The target is a heavy metal transport/detoxification protein from Propionibacteriaceae, or one domain of it, with the sequence: MKSKYVVTGMTCGHCVNHVTEEVSALPGVRKVKVKLDDGSMAITSAEPIDFDAIKAAVTEAGEDYQVQPA

The starting binder is a nanobody (VHH) of 123 residues: QVQLVESGGGLVQAGGSLRLSCAASGFTSSILTDGWYRQAPGKEREFVAAIRVKGGRTYYADSVKGRFTISRDNAKNTVYLQMNSLKPEDTAVYYCAVKMWSSYSKHLTEYYWGQGTQVTVSS

Co-folded model of the target and the binder:
């Protein structure tokens, strides 16, 4: 399944890589695609991923980043 | 070659405790997340617990929160699952799982699995 979110606070490609890695490390996540231009994030997984876990992973990538369902 | 060696399973009475271990070898420092899954007879494999290697953040299935604790020794590449207050419902084969970037596509993650260790909780 594919789930969509918006990440704010990213300012460079380096930021995108950190968010991508931390969210990819979540249990059950197979693929993550993050775009800097609009902050979009798409998560591919077999099962729904707990949104609190997604928020924690994004915060781990950068304390100023925020994430919301799209 | 990646190898996962599980230990610590066995037979225990309800209310008892067991500690599972999983030693990983053939990896360098590329493991994203270590975890435990379990499969009871006639059921699908289900998530139990995981630990993010970088930073040590932990995750638990609701059914085990407060009873199970996952931890990791980074120097030994070994993950542990402390299982307390065991119930007959915890009876299953427990699988160690290591999450890494795919060798075929750097944008995908994949799990590597151990052979499983049997945990049996008698009433």
């Amino acid at each position: 399944m594919k789930s969509k979110y918006v990440v704010t606070g990213m300012t460079c490609g380096h930021c995108v890589n950190h968010v991508t890695e931390e969210v990819s490390a979540l249990p059950g996540v197979r693929k993550v695609k993050v775009k800097l231009d609009d902050g979009s994030m798409a998560i591919t997984s077999a099962e729904p991923i707990d949104f609190d876990a997604i928020k924690a992973a994004v915060t781990e990538a950068g304390e100023d980043y925020q994430v919301q369902p799209a | 070659q990646v190898q996962l060696v599980e230990s610590g399973g066995g037979l225990v009475q309800a209310g008892g405790s067991l500690r599972l271990s999983c030693a990983a070898s053939g990896f360098t420092s590329s493991i994203l997340t270590d975890g435990w899954y379990r499969q009871a007879p006639g059921k699908e494999r289900e998530f139990v617990a995981a630990i993010r290697v970088k930073g040590g953040r932990t995750y638990y299935a609701d059914s085990v929160k407060g009873r199970f604790t996952i931890s990791r020794d980074n120097a030994k590449n070994t993950v542990y699952l402390q299982m307390n207050s065991l119930k007959p419902e915890d009876t299953a084969v427990y699988y160690c799982a290591v999450k890494m970037w795919s060798s075929y596509s750097k944008h995908l993650t994949e799990y590597y699995w151990g052979q499983g260790t049997q945990v049996t909780v008698s009433s």

The site spans helical target residues from Asn17 to Ala25, a loop from Leu26 to Val29 and a strand from Arg30 to Lys33, with helical Ala56 and Glu60 nearby. At the start, the binder's Leu32 and Thr33 (CDR1) meet target Ala25. In CDR2, Arg52 and Arg57 form salt bridges with target glutamates, while Ala50 and Tyr59 join framework Phe47 against target Pro27. In CDR3, Lys99 and Thr109 hydrogen-bond to the target backbone.

Numbering runs sequentially along each chain and follows no antibody scheme. Each variant is built from, and compared with, the best design so far, called the incumbent. All structures and binding effects are computed rather than measured, and may be mistaken.

## Variant 1: I31T, K106R, L108Y

Leu108 in CDR3 rests against target Lys31, while Ile31 (CDR1) and Lys106 (CDR3) make no lasting contact. Predicted affinity is essentially unchanged, and the starting design remains the incumbent. Tyr108 leans on the same lysine and the other two positions stay free, so the interface seems to gain little.

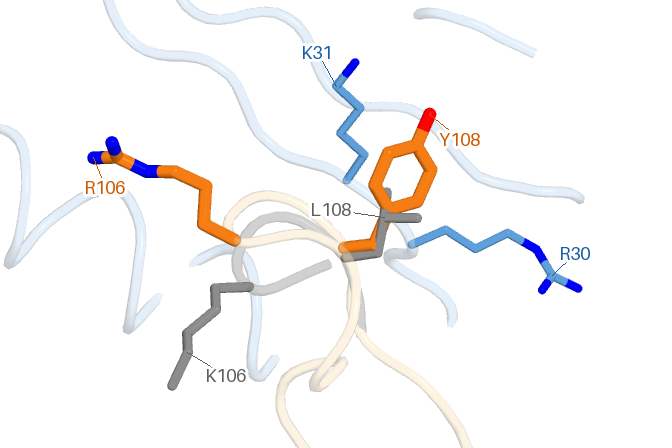
L108Y and K106R with target Arg30 and Lys31; old side chains are gray, new ones orange and target residues blue. These views use one predicted model apiece and draw its polar contacts as dashes; the discussion ignores those that don't recur across predictions.

## Variant 2: W101R, S105D, L108Y

All three changes lie in CDR3. Trp101 lies against target Glu21 and Ser24, Leu108 touches target Lys31, and Ser105 has no regular partner. The variant is superior by the score and becomes the incumbent.

Arg101 hydrogen-bonds to target Asn17, Tyr108 adds a hydrogen bond to target Lys31, and Asp105 stays free. Binder Leu32 now reaches the two residues the tryptophan covered, and binder His107 gains contact with target Lys31, though a few contacts elsewhere lapse. A long, positive side chain plausibly suits this acidic helix, but the comparison cannot apportion credit among the changes.

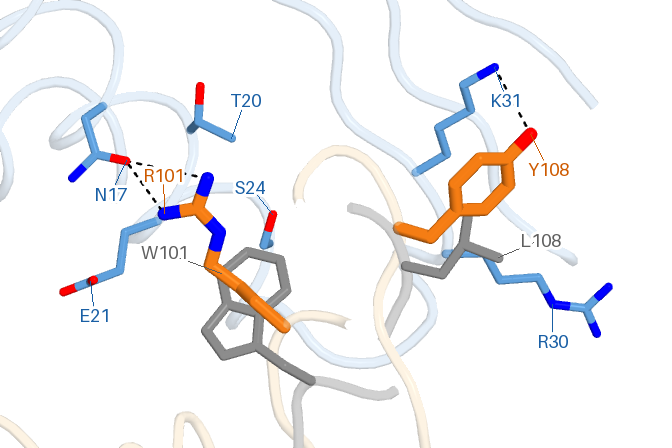
W101R and L108Y with target Asn17, Glu21, Ser24 and Lys31.

## Variant 3: Y59L

Tyr59 in CDR2 covers Leu26 and Pro27 of the target loop. With leucine there, predicted affinity falls sharply. Leu59 reaches only the proline, and binder Leu32 and Arg101 lose contacts on the helix. The broad aromatic ring probably spans this nonpolar patch as leucine cannot.

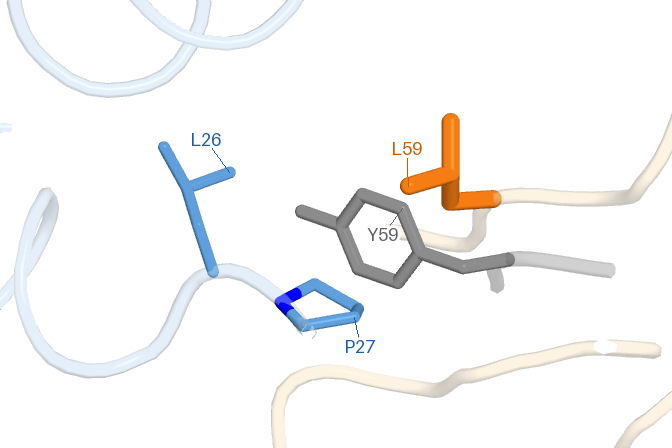
Y59L with target Leu26 and Pro27.

## Variant 4: L32Y, Y59M, H107D

Leu32 sits against target Glu21, Ser24 and Ala25, and Tyr59 against target Leu26 and Pro27. His107 in CDR3 touches target Lys31 and Lys33 and pairs backbone to backbone with target Val32. This combination is far inferior by the score.

Tyr32 keeps the same partners, and Asp107 retains the backbone bond while forming a salt bridge with target Lys33. Met59, however, loses target Leu26. That echoes variant 3 and makes position 59 a likely contributor.

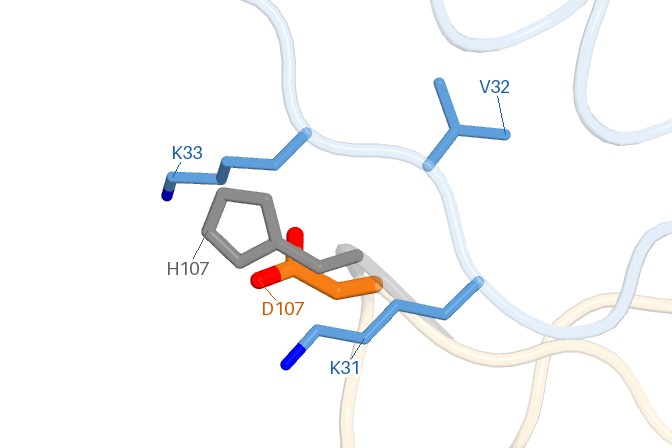
H107D with target Lys31, Val32 and Lys33.

## Variant 5: L32N, R52Y, R101H

All three binder residues face the target helix: Leu32 nestles against it, Arg52 forms salt bridges with its Glu21 and Glu22, and Arg101 bonds to its Asn17. Predicted affinity falls steeply. Asn32 finds hydrogen bonds to the helix backbone, but Tyr52 forms neither salt bridge and His101 only grazes the surface. Removing two positive charges beside the glutamates may outweigh the new bonds.

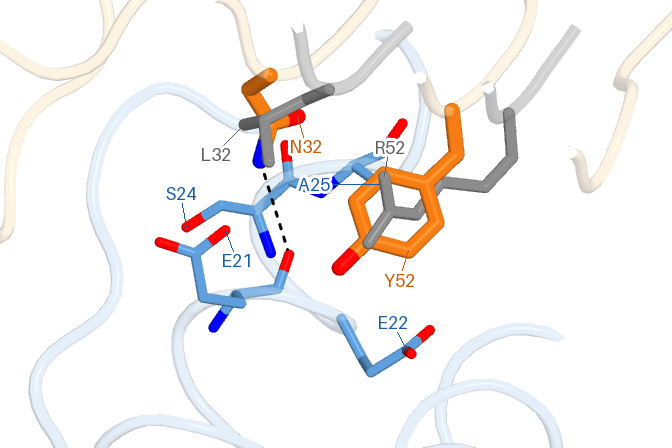
L32N and R52Y with target Glu21, Glu22, Ser24 and Ala25.

## Variant 6: R101T

Here Arg101, the partner of target Asn17, changes alone. The result is inferior by the score. Thr101 makes no persistent contact and the rest of the interface holds, which suggests that arginine's reach or charge contributes directly.

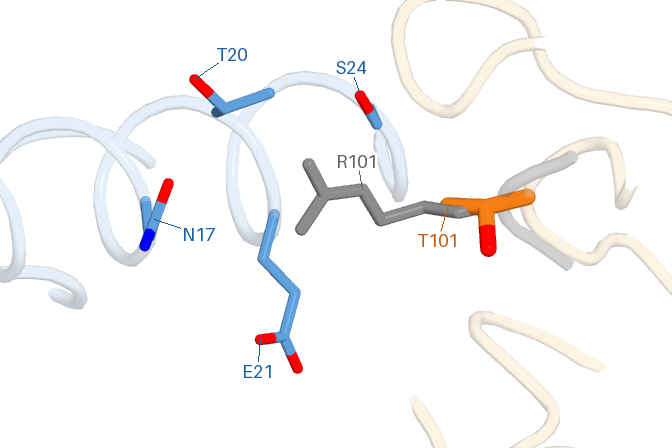
R101T with target Asn17, Thr20, Glu21 and Ser24.

## Variant 7: L32A

Alanine replaces the CDR1 leucine that touches target Glu21, Ser24 and Ala25. A large fall in predicted affinity follows. Ala32 merely brushes target Ala25, and binder Arg101 and Thr109 each lose a hydrogen bond. Leucine's bulk appears to help seat the binder on the helix.

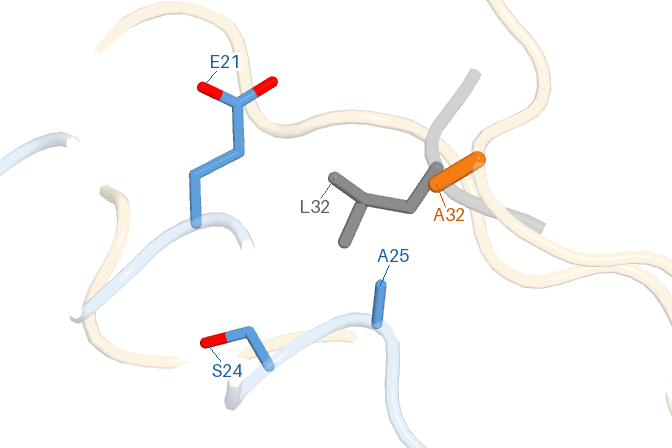
L32A with target Glu21, Ser24 and Ala25.

## Variant 8: L32D, R52I, Y108N

Leu32 and Arg52 engage the target helix around Glu21, while Tyr108 holds target Lys31. By the score, the variant is far inferior. It has no reliable modelled placement, so its contacts cannot be read. Adding a negative charge and removing a positive one near two glutamates is a plausible cause.

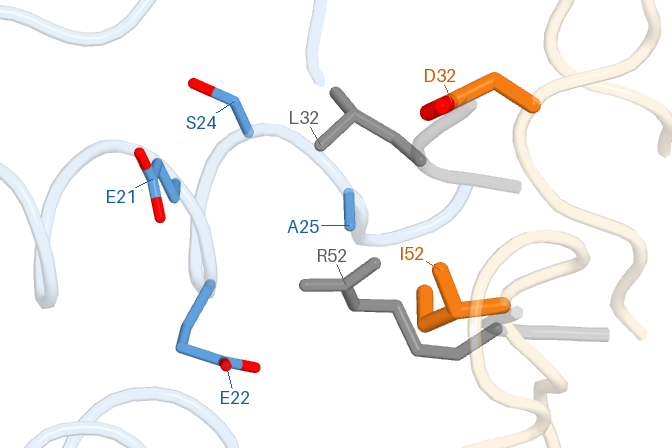
R52I and L32D with target Glu21, Glu22, Ser24 and Ala25.

## Variant 9: Y59S, R101H, Y108F

Tyr59 covers the target loop, and Arg101 and Tyr108 hydrogen-bond to target Asn17 and Lys31, respectively. Predicted affinity falls a long way. Ser59 scarcely reaches target Pro27, His101 bonds to target Glu21 instead, and Phe108 keeps its packing but lacks the hydroxyl for a hydrogen bond. Variants 3 and 6 suggest that positions 59 and 101 both share in the loss.

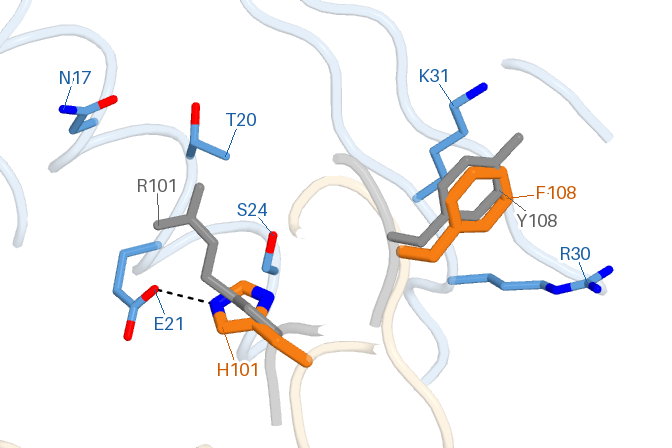
R101H and Y108F with target Asn17, Glu21 and Lys31.

## Variant 10: L32F, T33I, Y108A

Leu32 lies on the helix, Thr33 bonds to the backbone of target Ala25, and Tyr108 bonds to target Lys31. The incumbent is far superior to this variant by the score. Phe32 finds no stable contact, Ile33 touches target Pro27 instead, and Ala108 keeps only packing. The binder may sit differently, since its Arg101 and Thr109 also lose helix contacts; new salt bridges from its Lys54 and Asp105 do not make up the difference.

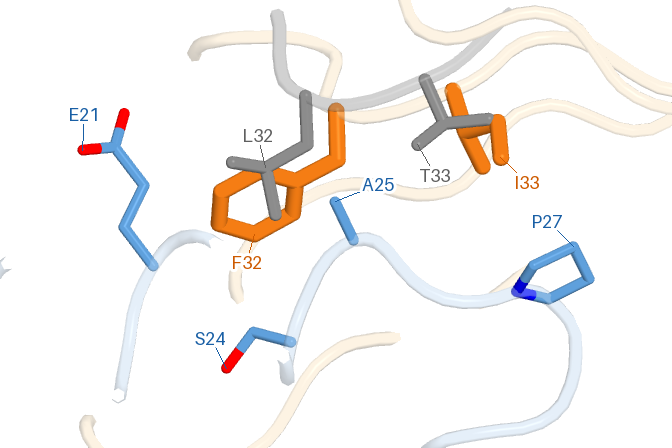
L32F and T33I with target Glu21, Ser24, Ala25 and Pro27.

## Variant 11: H107Y

His107 lies along the target strand, touching its Lys31 and Lys33 and bonding to the backbone of its Val32. Predicted affinity falls. Tyr107 preserves all of these interactions, so the contacts leave the loss unexplained.

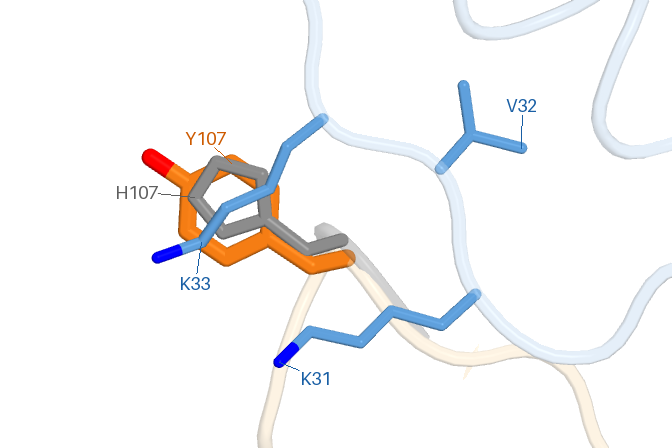
H107Y with target Lys31, Val32 and Lys33.

## Variant 12: R57W, R101H, Y111M

In the incumbent, Arg57 only skims target Ala56 and Glu60, Arg101 bonds to target Asn17, and Tyr111 (CDR3) grazes target Gly28. The variant proves inferior by the score. Trp57 settles on target Leu26, Met111 has no partner, and His101 gives up the hydrogen bond. Losing Arg101 could account for this, as in variant 6, though the other changes are not isolated.

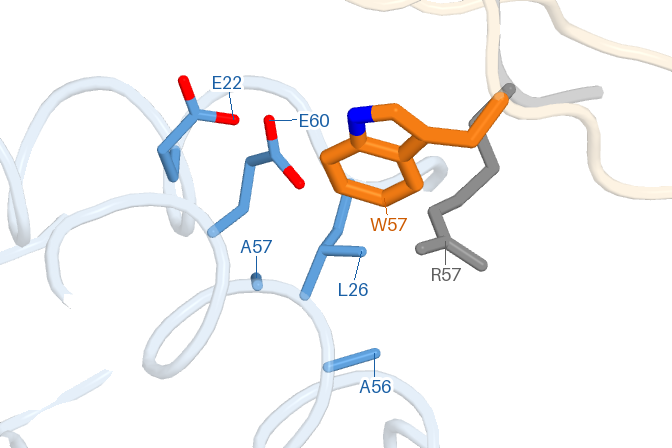
R57W with target Glu22, Leu26, Ala56 and Glu60.

## Variant 13: R101G

This change removes the side chain that bonds to target Asn17. Predicted affinity falls greatly. Gly101 makes no steady contact, and binder Leu32 loses target Glu21 and Ser24. Threonine costs less at this position, perhaps because glycine also loosens CDR3 and disturbs neighboring packing.

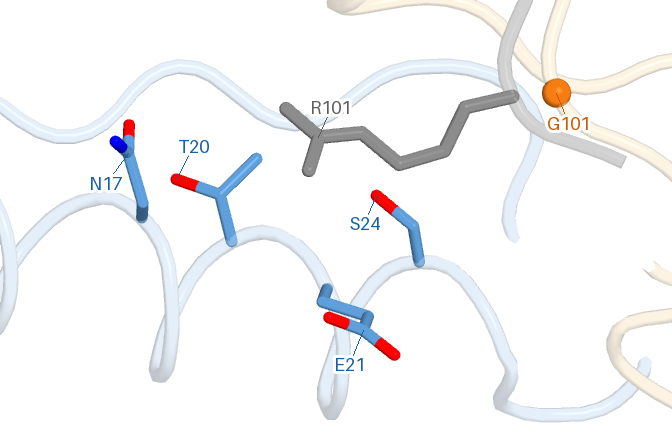
R101G with target Asn17, Thr20, Glu21 and Ser24.

## Variant 14: L32H, T33I, K99A

Leu32 and Thr33 meet the end of the target helix, where Lys99 hydrogen-bonds to the backbone of target Ser24, Leu26 and Val29. The variant is much inferior by the score, and no dependable binding arrangement emerges. Lysine's amino group suits the exposed carbonyls at a helix end, so its removal may matter, but the CDR1 changes could also be responsible.

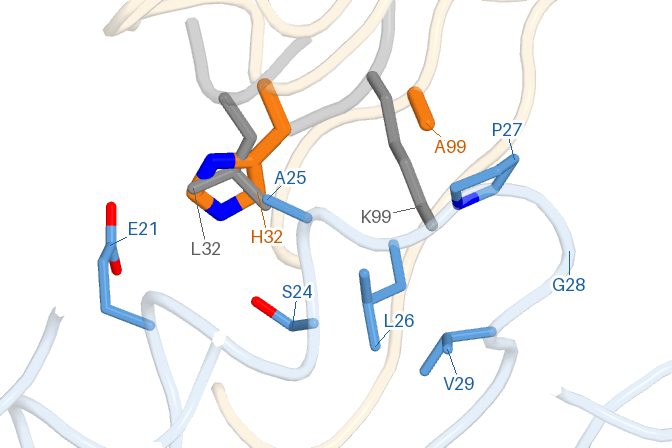
L32H and K99A with target Ser24, Ala25, Leu26 and Val29.

## Variant 15: L32I

Leu32, in contact with target Glu21, Ser24 and Ala25, gives way to its isomer. Predicted affinity falls sharply. Ile32 keeps only the alanine, and binder Arg101 and Thr109 lose their helix contacts. Isoleucine matches leucine in size but branches nearer the backbone, so shape seems to matter here as well as bulk.

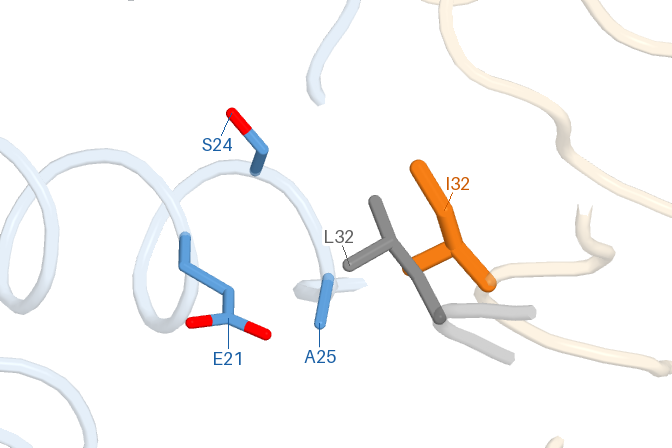
L32I with target Glu21, Ser24 and Ala25.

## Variant 16: D34E

Asp34 in CDR1 has no sustained contact with the target, and glutamate lengthens it by one methylene group. Predicted affinity rises, making this the new incumbent. Glu34 also lacks a target partner, but binder Arg57 gains a salt bridge with target Glu60, and binder Thr33 trades its hydrogen bond to target Ala25 for packing. The benefit is presumably indirect, and the contacts do not establish its cause.

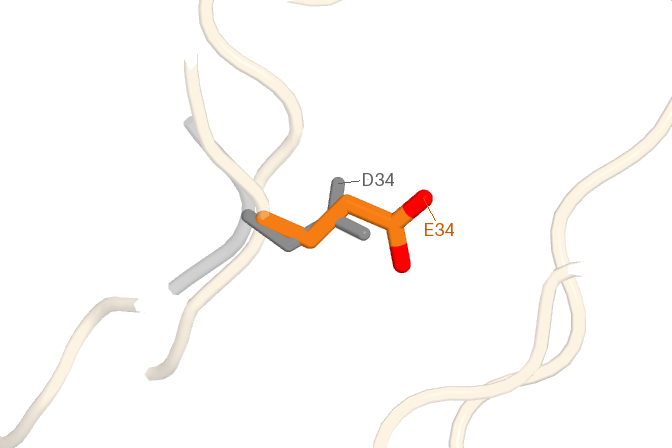
D34E in the binder, with no target residue near enough to draw.

## Variant 17: I31T, K106R, Y111M

Ile31 has no regular partner, while Lys106 and Tyr111 lightly touch target Thr20 and Gly28, respectively. The variant is superior by the score and replaces the incumbent.

Thr31 and Met111 make no lasting contact, and Arg106 remains marginal. Elsewhere, binder Lys54 gains a salt bridge with target Glu21 and binder Arg101 closes against the same residue, while binder Arg52 leaves target Ala25. Small loop adjustments may be responsible. No single change earns the credit, and each also appears in variant 1 or 12 without an overall gain.

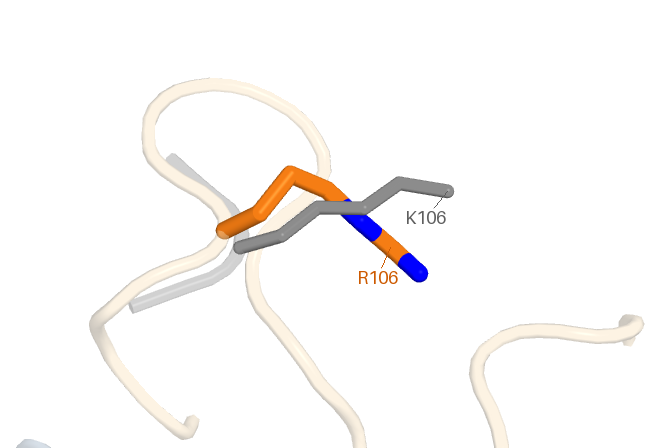
K106R in the binder, with no target residue near enough to draw.

## The resulting design

Variant 17 is the best design overall, far superior to the start by the score and with a confidently predicted interface. It carries W101R, S105D and L108Y from variant 2, D34E from variant 16, and its own I31T, K106R and Y111M.

Its sequence is: QVQLVESGGGLVQAGGSLRLSCAASGFTSSTLTEGWYRQAPGKEREFVAAIRVKGGRTYYADSVKGRFTISRDNAKNTVYLQMNSLKPEDTAVYYCAVKMRSSYDRHYTEMYWGQGTQVTVSS

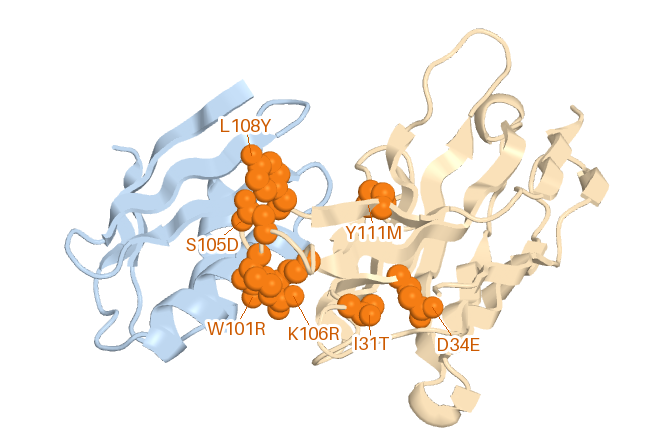
The final complex, with the target pale blue, the binder pale orange and side chains that differ from the start as orange spheres.

## What this target wants

Along the target's acidic helix, the predictions favor long, positive binder side chains: Arg52, Lys54 and Arg101 surround target Glu21, with Arg52 also reaching target Glu22 and Arg101 target Asn17. Binder Arg57 similarly pairs with target Glu60. For packing, they favor leucine at binder position 32 against the helix and tyrosine at 59, alongside binder Phe47, over target Pro27. Single changes support Leu32, Tyr59, Arg101 and His107 most directly.

Along the target's loop and strand, the favored design keeps backbone hydrogen bonds from binder Lys99, His107 and Thr109, with Tyr108 offering both a ring and a hydroxyl to target Lys31.

The predictions argue against shrinking or reshaping binder Leu32, removing the ring at 59, shortening Arg101 or putting tyrosine at 107. Replacing Arg52 or Lys99 also looks risky, though both are changed only in combination. With these contacts preserved, positions at the margin of the interface, such as binder residue 34, can still raise predicted affinity.